# Substitutions in a nanobody against an EthD domain-containing protein

The target is an EthD domain-containing protein from leotiomyceta: MAQVLVVYPSGPSFDHDYYIKSHMPLVAASWGSAGLLSWEILNFTADAPYQVQATLKWKSIADFEAAAASPAAEKVFGDIKNFTSAEPILLKGDVVASQTLA

The starting nanobody, numbered sequentially along its chain, is: EVQLVESGGRLVRTGGSLRLSCAASGYTFSSYDMGWFRQAPGKEREVVAAISSLGGVTWYADSVKGRFTISRDNAKNTVYLQMNSLKPEDTAVYYCARLRGGIFNYSKERFYDYWGQGTQVTVSS

Structure prediction before any mutation:
């Protein structure tokens, strides 16, 4: 199990409605059969250096890298200009521990 | 301590080929994306290629597309740059570097945090 985090710096405008209603469905449609398991959007509290984070749960980092190298990636990444001029940072890692407490 | 050591730079003729290697130590190599940069005399350093941590994604500057190939061997902690069809314009010091970002940041020098000392490539007419 892996997570990919896409984090958008504070400052530039960000079209939240487009992101959730248009961009994330495009991501799910593009990669839902390629190992993407779920997505979650976080709005940071005020004064954070980042404004928005997508948390993408993937079967593996290898599945993410294959998806990011596929033809669908041009459409997904090319859509970013339609909701923000912010330059995102992508972080990725393996989940090594978790617990659900209620 | 993070160390990146490039090797394989030498004099080659126009049209020739050369493979550069970068040996990494002091960190978990397979957890990081990596890049190759070059700096010609009197010019700013520029990124020429980048590769994701497992090798699934690659990126190339337009000036080297189709001629250069980046690869990595995570068992050997090594990243490579295969350079084919070399031109005099490819003459530069080549550096490998470790990325702090991801695929959105491959072309952006500010996202690389450790650098090798470089290896000289000279392409003669």
């Amino acid at each position: 199990m892996a997570q990919v985090l896409v984090v958008y710096p504070s400052g530039p405008s960000f079209d939240h409605d487009y992101y959730i209603k248009s961009h994330m469905p495009l991501v799910a449609a593009s990669w839902g059969s390629a190992g993407l398991l779920s997505w979650e959007i976080l709005n940071f509290t005020a004064d954070a250096p980042y404004q928005v984070q997508a948390t993408l749960k993937w079967k593996s980092i290898a599945d993410f890298e294959a998806a990011a190298a596929s033809p669908a990636a041009e459409k997904v990444f090319g859509d970013i200009k339609n909701f923000t001029s912010a330059e995102p940072i992508l972080l990725k890692g393996d989940v090594v521990a978790s617990q659900t407490l209620a | 301590e993070v160390q990146l050591v490039e090797s394989g730079g030498r004099l080659v003729r126009t049209g020739g080929s050369l493979r550069l290697s970068c040996a990494a130590s002091g960190y978990t190599f397979s957890s990081y994306d990596m890049g190759w940069f070059r700096q010609a005399p009197g010019k700013e350093r520029e990124v020429v290629a980048a590769i994701s941590s497992l090798g699934g994604v690659t990126w190339y500057a337009d000036s080297v597309k189709g001629r250069f190939t980046i690869s990595r061997d995570n068992a050997k902690n090594t990243v490579y740059l295969q350079m084919n069809s070399l031109k005099p314009e490819d003459t530069a010091v080549y550096y490998c570097a470790r990325l702090r970002g991801g695929i959105f940041n491959y072309s952006k020098e500010r996202f690389y945090d450790y650098w090798g000392q470089g290896t000289q490539v000279t392409v003669s007419s």

All structures and effects on binding described here come from computation rather than experiment.

## Gly55 to Arg

Q: What happens when Gly55, in the nanobody's CDR2 loop, becomes Arg?

A: Predicted binding is far weaker, so the starting design remains the parent sequence. Gly55 forms a backbone hydrogen bond with target Glu65, whereas the Arg candidate cannot be placed reliably on the target. The loop may need glycine's flexibility or small size here.

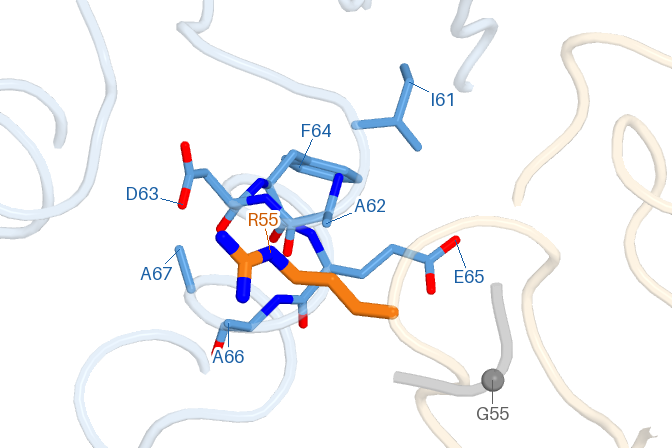
Gly55 to Arg, overlaid on the parent pose near target Ala62, Glu65 and Ala66, with the old side chain gray, the new one orange and target residues blue. These views use one predicted model apiece and draw its polar contacts as dashes; a bond that most other predictions lack is treated as absent in the text.

## Ile103 to Thr

Q: How does the candidate with Ile103 to Thr in CDR3 fare?

A: It is a much poorer predicted binder and is dropped. Ile103 rests against target Phe77 and Leu90, while Thr only grazes Pro88 and Leu90. Binder Phe104 also loses target Ile80, although binder Val57 gains target Ala69. The smaller, polar side chain probably covers this hydrophobic patch poorly.

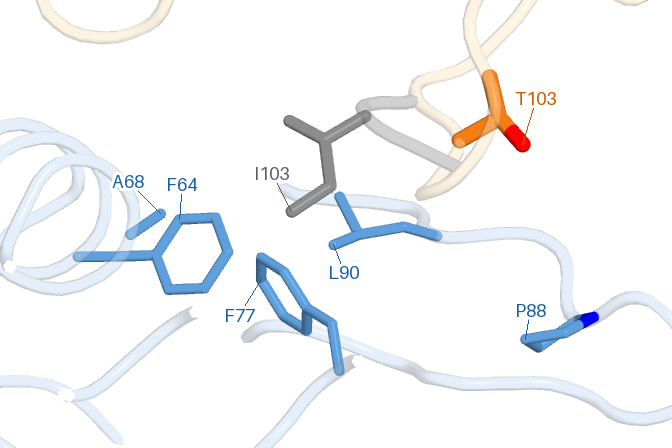
Ile103 to Thr, beside target Phe77, Pro88 and Leu90.

## Gly102 to Trp and Arg110 to Lys

Q: What follows from pairing Gly102 to Trp with Arg110 to Lys, both in CDR3?

A: The pair is predicted to diminish binding sharply, and neither is kept. Gly102 makes a backbone-to-backbone hydrogen bond with Leu90 on a target strand, but Trp merely brushes Ile89 and Leu90, and binder Ile103 loses target Phe77. Lys110 preserves the salt bridge to target Glu87. The bulky Trp is thus the likelier cause, though this candidate does not isolate it.

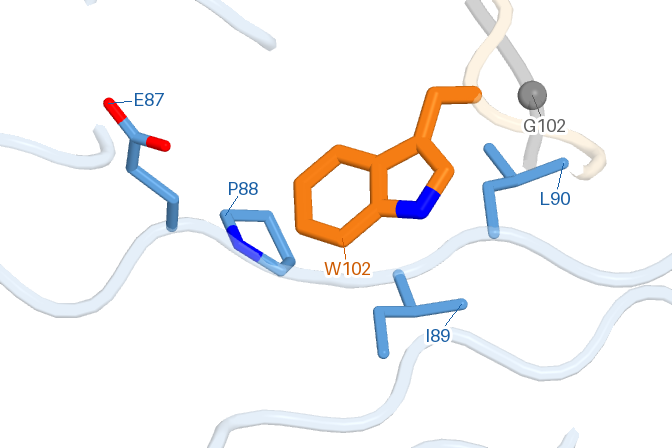
Gly102 to Trp, beside target Ile89 and Leu90.

## Gly101 to Phe

Q: What is the effect of Gly101 to Phe in CDR3?

A: The candidate is predicted to bind far worse, and the parent sequence stands. Gly101 only skims target Leu90, and with Phe no dependable pose emerges. The ring may not fit here, but there are no modelled contacts to confirm that.

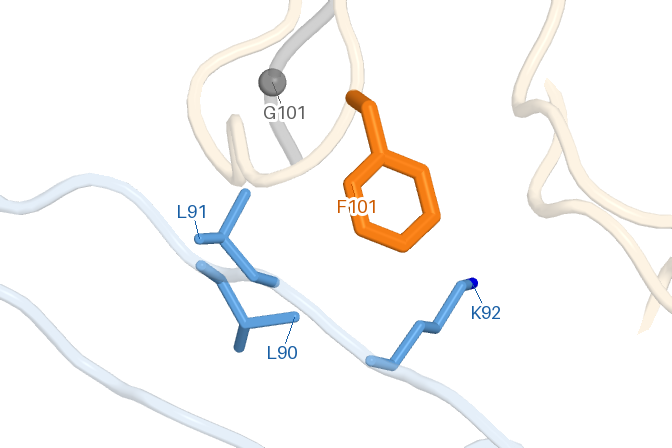
Gly101 to Phe, overlaid on the parent pose near target Leu90, Leu91 and Lys92.

## Ser52 to Arg

Q: How does Ser52 to Arg in CDR2 compare with the parent sequence?

A: Its predicted binding is much weaker, so Ser stays. Ser52 lies against target Glu65 and hydrogen-bonds to it, while Arg leaves the binding geometry uncertain. Arginine can pair with glutamate in principle, but it is probably too long for a space that a short hydroxyl side chain already spans.

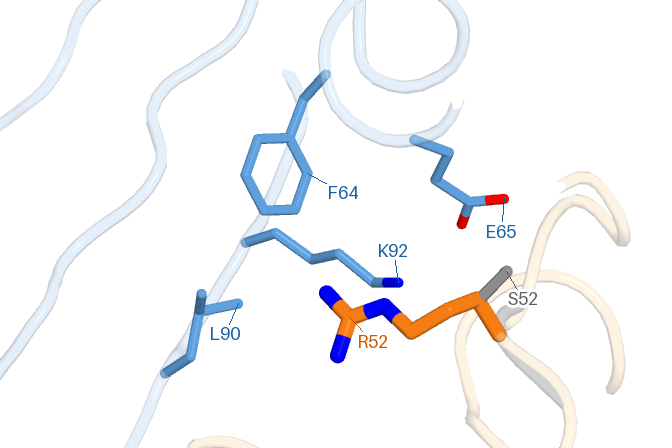
Ser52 to Arg, overlaid on the parent pose near target Glu65 and Lys92.

## Leu54 to Ala and Gly102 to Ile

Q: What comes of Leu54 to Ala in CDR2 together with Gly102 to Ile in CDR3?

A: This is a far poorer predicted binder and is set aside. In the parent sequence, Leu54 covers Ile61, Ala62 and Glu65 on a target helix, and Gly102 bonds to the backbone of target Leu90. The candidate has no reliable pose. Lost hydrophobic surface, crowding by the branched Ile, or both could be responsible.

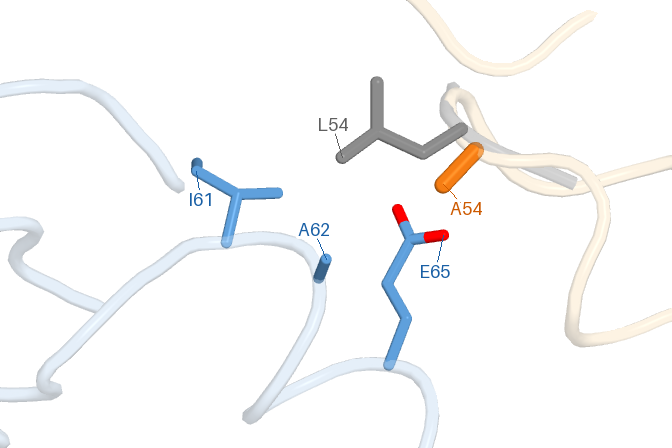
Leu54 to Ala, beside target Ile61, Ala62 and Glu65.

## Gly56 to Ser and Val57 to Glu

Q: What do the neighbouring CDR2 substitutions Gly56 to Ser and Val57 to Glu do?

A: They are predicted to diminish binding greatly and are discarded. Ser56 loses glycine's backbone hydrogen bond to target Glu65. Val57 touches target Glu65 and Ala68, whereas Glu57 meets Glu65 and Ala66. The pose shifts: CDR3 gains contacts with target Phe64, Leu91 and Lys92, but binder Ser52 and Ser53 each lose a hydrogen bond to Glu65. Repulsion between the two glutamates is a plausible cause, though Ser56 may contribute.

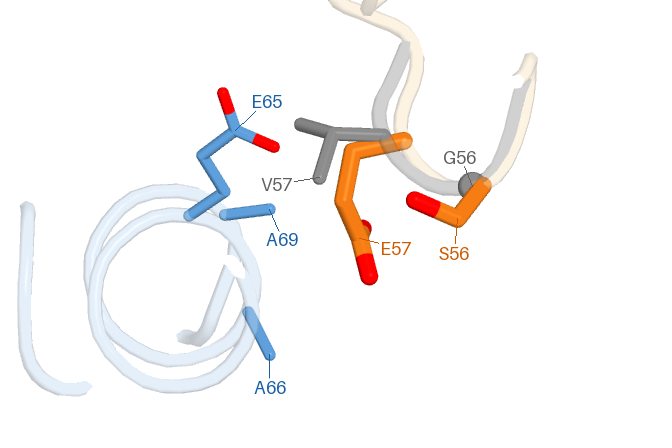
Gly56 to Ser and Val57 to Glu near target Glu65, Ala66 and Ala69, with the parent overlaid on the new pose.

## Gly56 to Ala and Asn105 to Ser

Q: What results from Gly56 to Ala in CDR2 combined with Asn105 to Ser in CDR3?

A: Predicted binding is stronger, and this candidate becomes the parent sequence. Ala56 keeps the backbone hydrogen bond to target Glu65 and now packs against that residue too, while binder Val57 reaches target Ala69. Asn105 lightly touches target residues Glu87 through Leu90, but Ser105 makes no lasting contact, and binder Arg110 loses its salt bridge to Glu87. A snugger fit on the helix may explain the gain, although neither substitution can be credited alone.

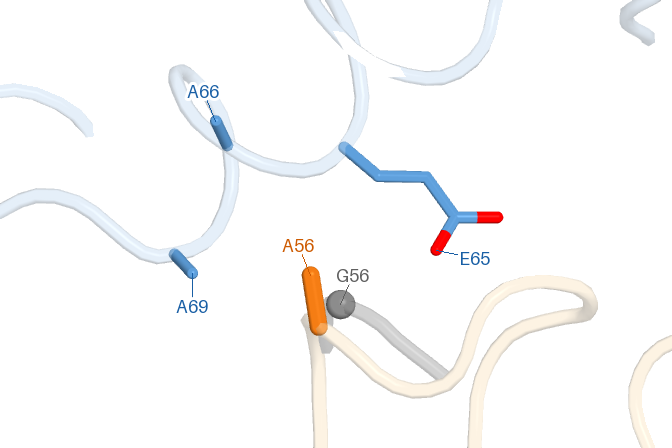
Gly56 to Ala, beside target Glu65, Ala66 and Ala69.

## Val57 to Trp and Lys108 to Tyr

Q: How does the nanobody respond to Val57 to Trp in CDR2 with Lys108 to Tyr in CDR3?

A: It is predicted to bind much worse, and both substitutions are left behind. Val57 sits against target Glu65, Ala68 and Ala69, and Lys108 forms a salt bridge with target Glu87. The candidate cannot be positioned with confidence. Trp may crowd the helix, and neutral Tyr cannot replace the charge pair, so either could matter.

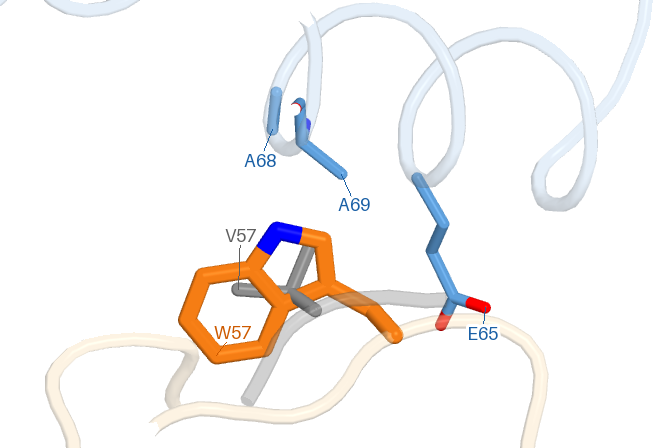
Val57 to Trp, beside target Glu65, Ala68 and Ala69.

## Val57 to Ile and Phe104 to Met

Q: What if Val57 to Ile in CDR2 accompanies Phe104 to Met in CDR3?

A: Predicted binding is far weaker, leaving the parent sequence unchanged. Ile57 retains target Glu65 and Ala68 but not Ala69. Phe104 nestles among target Val6, Phe77, Ile80, Pro88 and Leu90, whereas Met lies against Phe64, Leu90 and Lys92. CDR3 forms new hydrogen bonds along the target strand, but binder Ser53 and Gly55 lose backbone bonds to target Glu65, and binder Ile103 loses target Phe77. The aromatic ring may be an anchor that keeps both loops aligned, though its role is not isolated here.

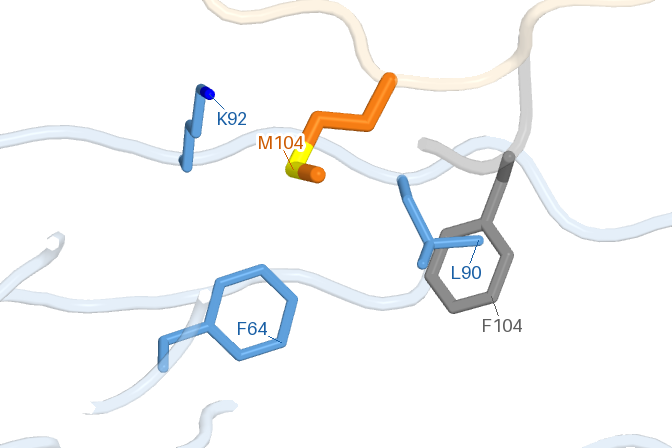
Phe104 to Met near target Phe64, Leu90 and Lys92, with the parent overlaid on the new pose.

## Gly102 to Ala

Q: What does Gly102 to Ala do in CDR3?

A: Predicted binding is about the same, and Gly is retained. Ala preserves the backbone hydrogen bond with target Leu90 and adds packing there. Binder Ile103 trades target Leu90 for Phe64, and binder Phe104 loses target Val6. A methyl group seems to fit, with gains and losses roughly cancelling.

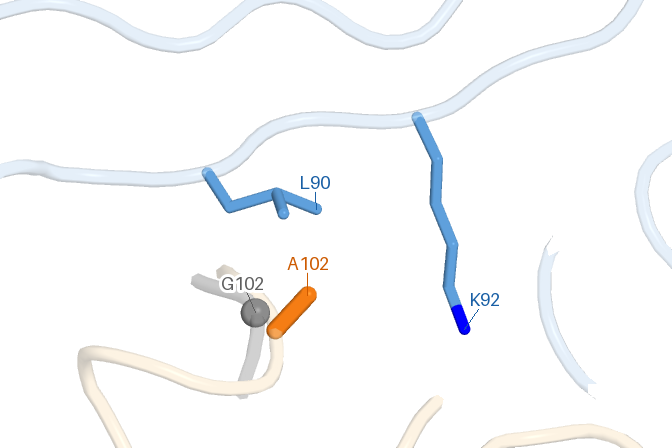
Gly102 to Ala, beside target Leu90 and Lys92.

## Phe104 to Tyr

Q: How does Phe104 to Tyr in CDR3 turn out?

A: The candidate is a poorer predicted binder, so Phe stays. Both rings contact target Val6, Phe77, Ile80, Pro88 and Leu90, so the contacts do not explain the difference. One possibility is the cost of placing a hydroxyl group in nonpolar surroundings.

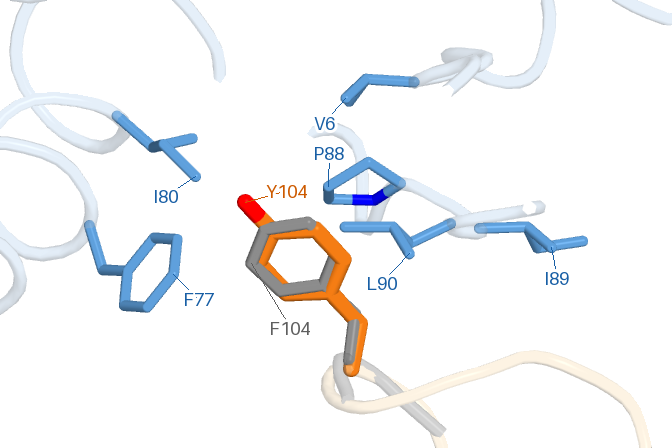
Phe104 to Tyr, among target Val6, Phe77, Ile80, Pro88 and Leu90.

## Ala56 to His and Phe104 to Met

Q: What is the outcome of Ala56 to His in CDR2 alongside Phe104 to Met in CDR3?

A: Together they are predicted to diminish binding steeply, and neither is adopted. Like Ala, His56 packs against target Glu65 and bonds to it through the backbone. Met104 keeps target Phe77, Pro88 and Leu90 but misses Val6 and Ile80. Incomplete filling of this pocket is a reasonable explanation, but a cost from the larger His cannot be excluded.

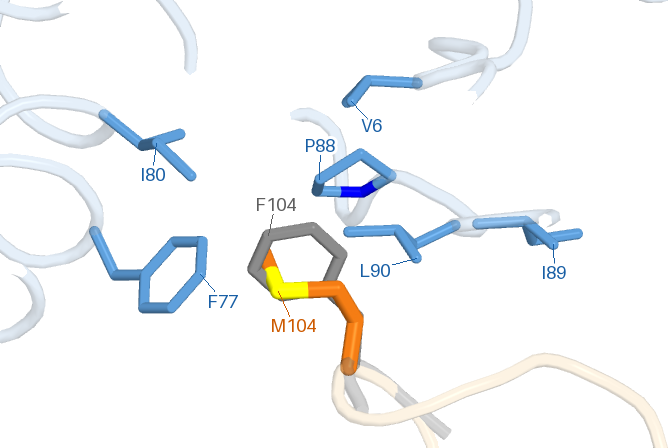
Phe104 to Met, with target Val6, Phe77, Ile80, Pro88 and Leu90.

## Phe111 to Leu

Q: What happens with Phe111 to Leu in CDR3?

A: The candidate is predicted to bind about as well as the parent sequence, which keeps Phe. Phe111 leans on target Ile89, while Leu has no persistent target contact. This suggests that the contact contributes little.

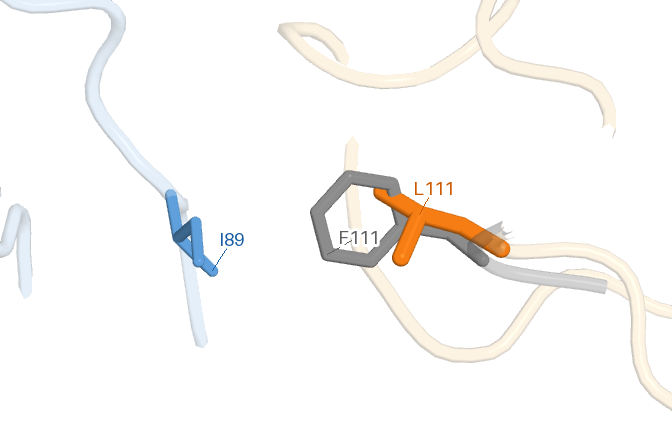
Phe111 to Leu, near target Ile89.

## Gly102 to Tyr

Q: How does Gly102 to Tyr in CDR3 fare on its own?

A: Predicted binding is much weaker, and Gly remains. The backbone hydrogen bond to target Leu90 gives way to glancing contact with Ile89 and Leu90. Binder Arg110 regains its salt bridge to target Glu87, but binder Ser52 and Val57 stop packing against target Glu65. Since Ala is tolerated, the likely problem is a side chain large enough to hold the two backbones apart.

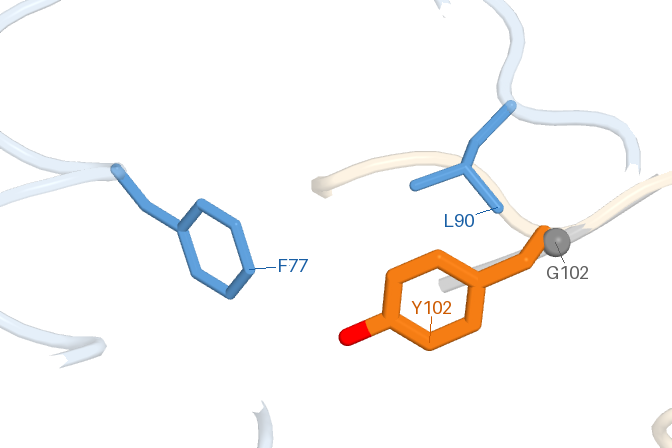
Gly102 to Tyr, near target Phe77 and Leu90.

## Ser52 to Leu and Gly102 to Tyr

Q: What if Ser52 to Leu in CDR2 joins Gly102 to Tyr in CDR3?

A: The result is a far poorer predicted binder than the parent sequence and is not carried forward. Ser52 and Gly102 hydrogen-bond to target Glu65 and Leu90 respectively, and replacing both leaves no trustworthy pose. Tyr102 is already costly alone, so the effect of losing the serine hydroxyl is unclear.

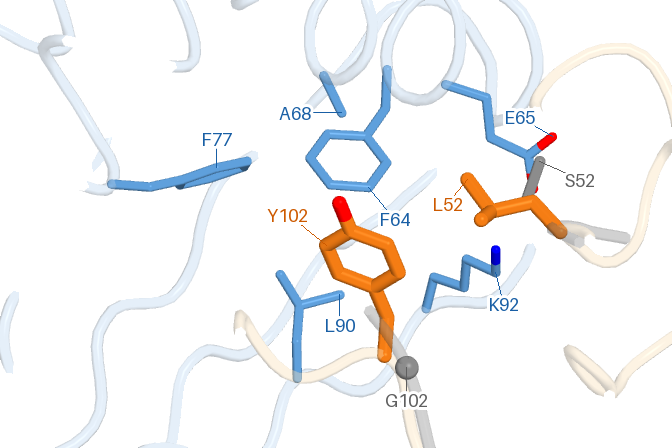
Ser52 to Leu and Gly102 to Tyr, near target Glu65, Phe77, Leu90 and Lys92.

## Gly101 to Val

Q: What is the effect of Gly101 to Val in CDR3?

A: It is predicted to boost binding and joins the parent sequence. Where Gly only skims target Leu90, Val packs against Ile89 and Leu91, whose hydrophobic side chains share one face of the target strand. Given the earlier result with Phe, a compact branched group probably fits where a large ring does not.

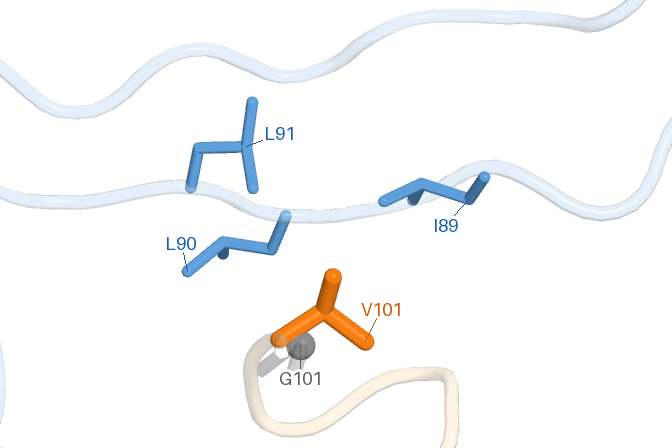
Gly101 to Val, beside target Ile89, Leu90 and Leu91.

## The resulting design

The best design carries Gly56 to Ala, Gly101 to Val and Asn105 to Ser. It is predicted to bind far better than the starting nanobody, and its interface is modelled with confidence.

Its sequence is: EVQLVESGGRLVRTGGSLRLSCAASGYTFSSYDMGWFRQAPGKEREVVAAISSLGAVTWYADSVKGRFTISRDNAKNTVYLQMNSLKPEDTAVYYCARLRVGIFSYSKERFYDYWGQGTQVTVSS

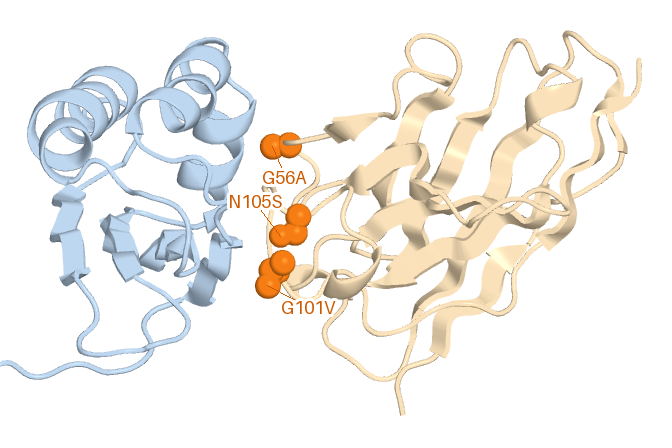
The whole final complex, with the target pale blue, the binder pale orange and side chains that differ from the start as orange spheres.

## What this target wants from a binder

The predictions favor a CDR2 loop fitted closely around target Glu65, with hydrogen bonds from binder Ser52, Ser53 and the backbone of positions 53 to 56. The preferred residues are small: Ser at 52, Gly at 55 and Ala at 56, the last introduced together with Ser105. Binder Leu54 and Val57 add aliphatic packing along the helix. Candidates with Arg at 52 or 55 are much poorer predicted binders, as are the paired substitutions that place Glu, Trp or Ile at 57.

In CDR3, the predictions favor hydrophobic side chains of carefully matched size. Val101 covers target Ile89 and Leu91, while Gly or Ala at 102 allows the backbone bond to target Leu90. Ile103 covers target Phe77 and Leu90, and Phe104 fills the pocket that extends to target Val6 and Ile80. They disfavor large rings at 101 or 102 and the hydroxyl-bearing Thr at 103 or Tyr at 104.

The best design also keeps salt bridges from binder Asp33 to target Lys92 and from binder Lys108 to target Glu87, though no candidate isolates their value. Binder position 111 appears more forgiving, with similar predicted binding for Phe and Leu.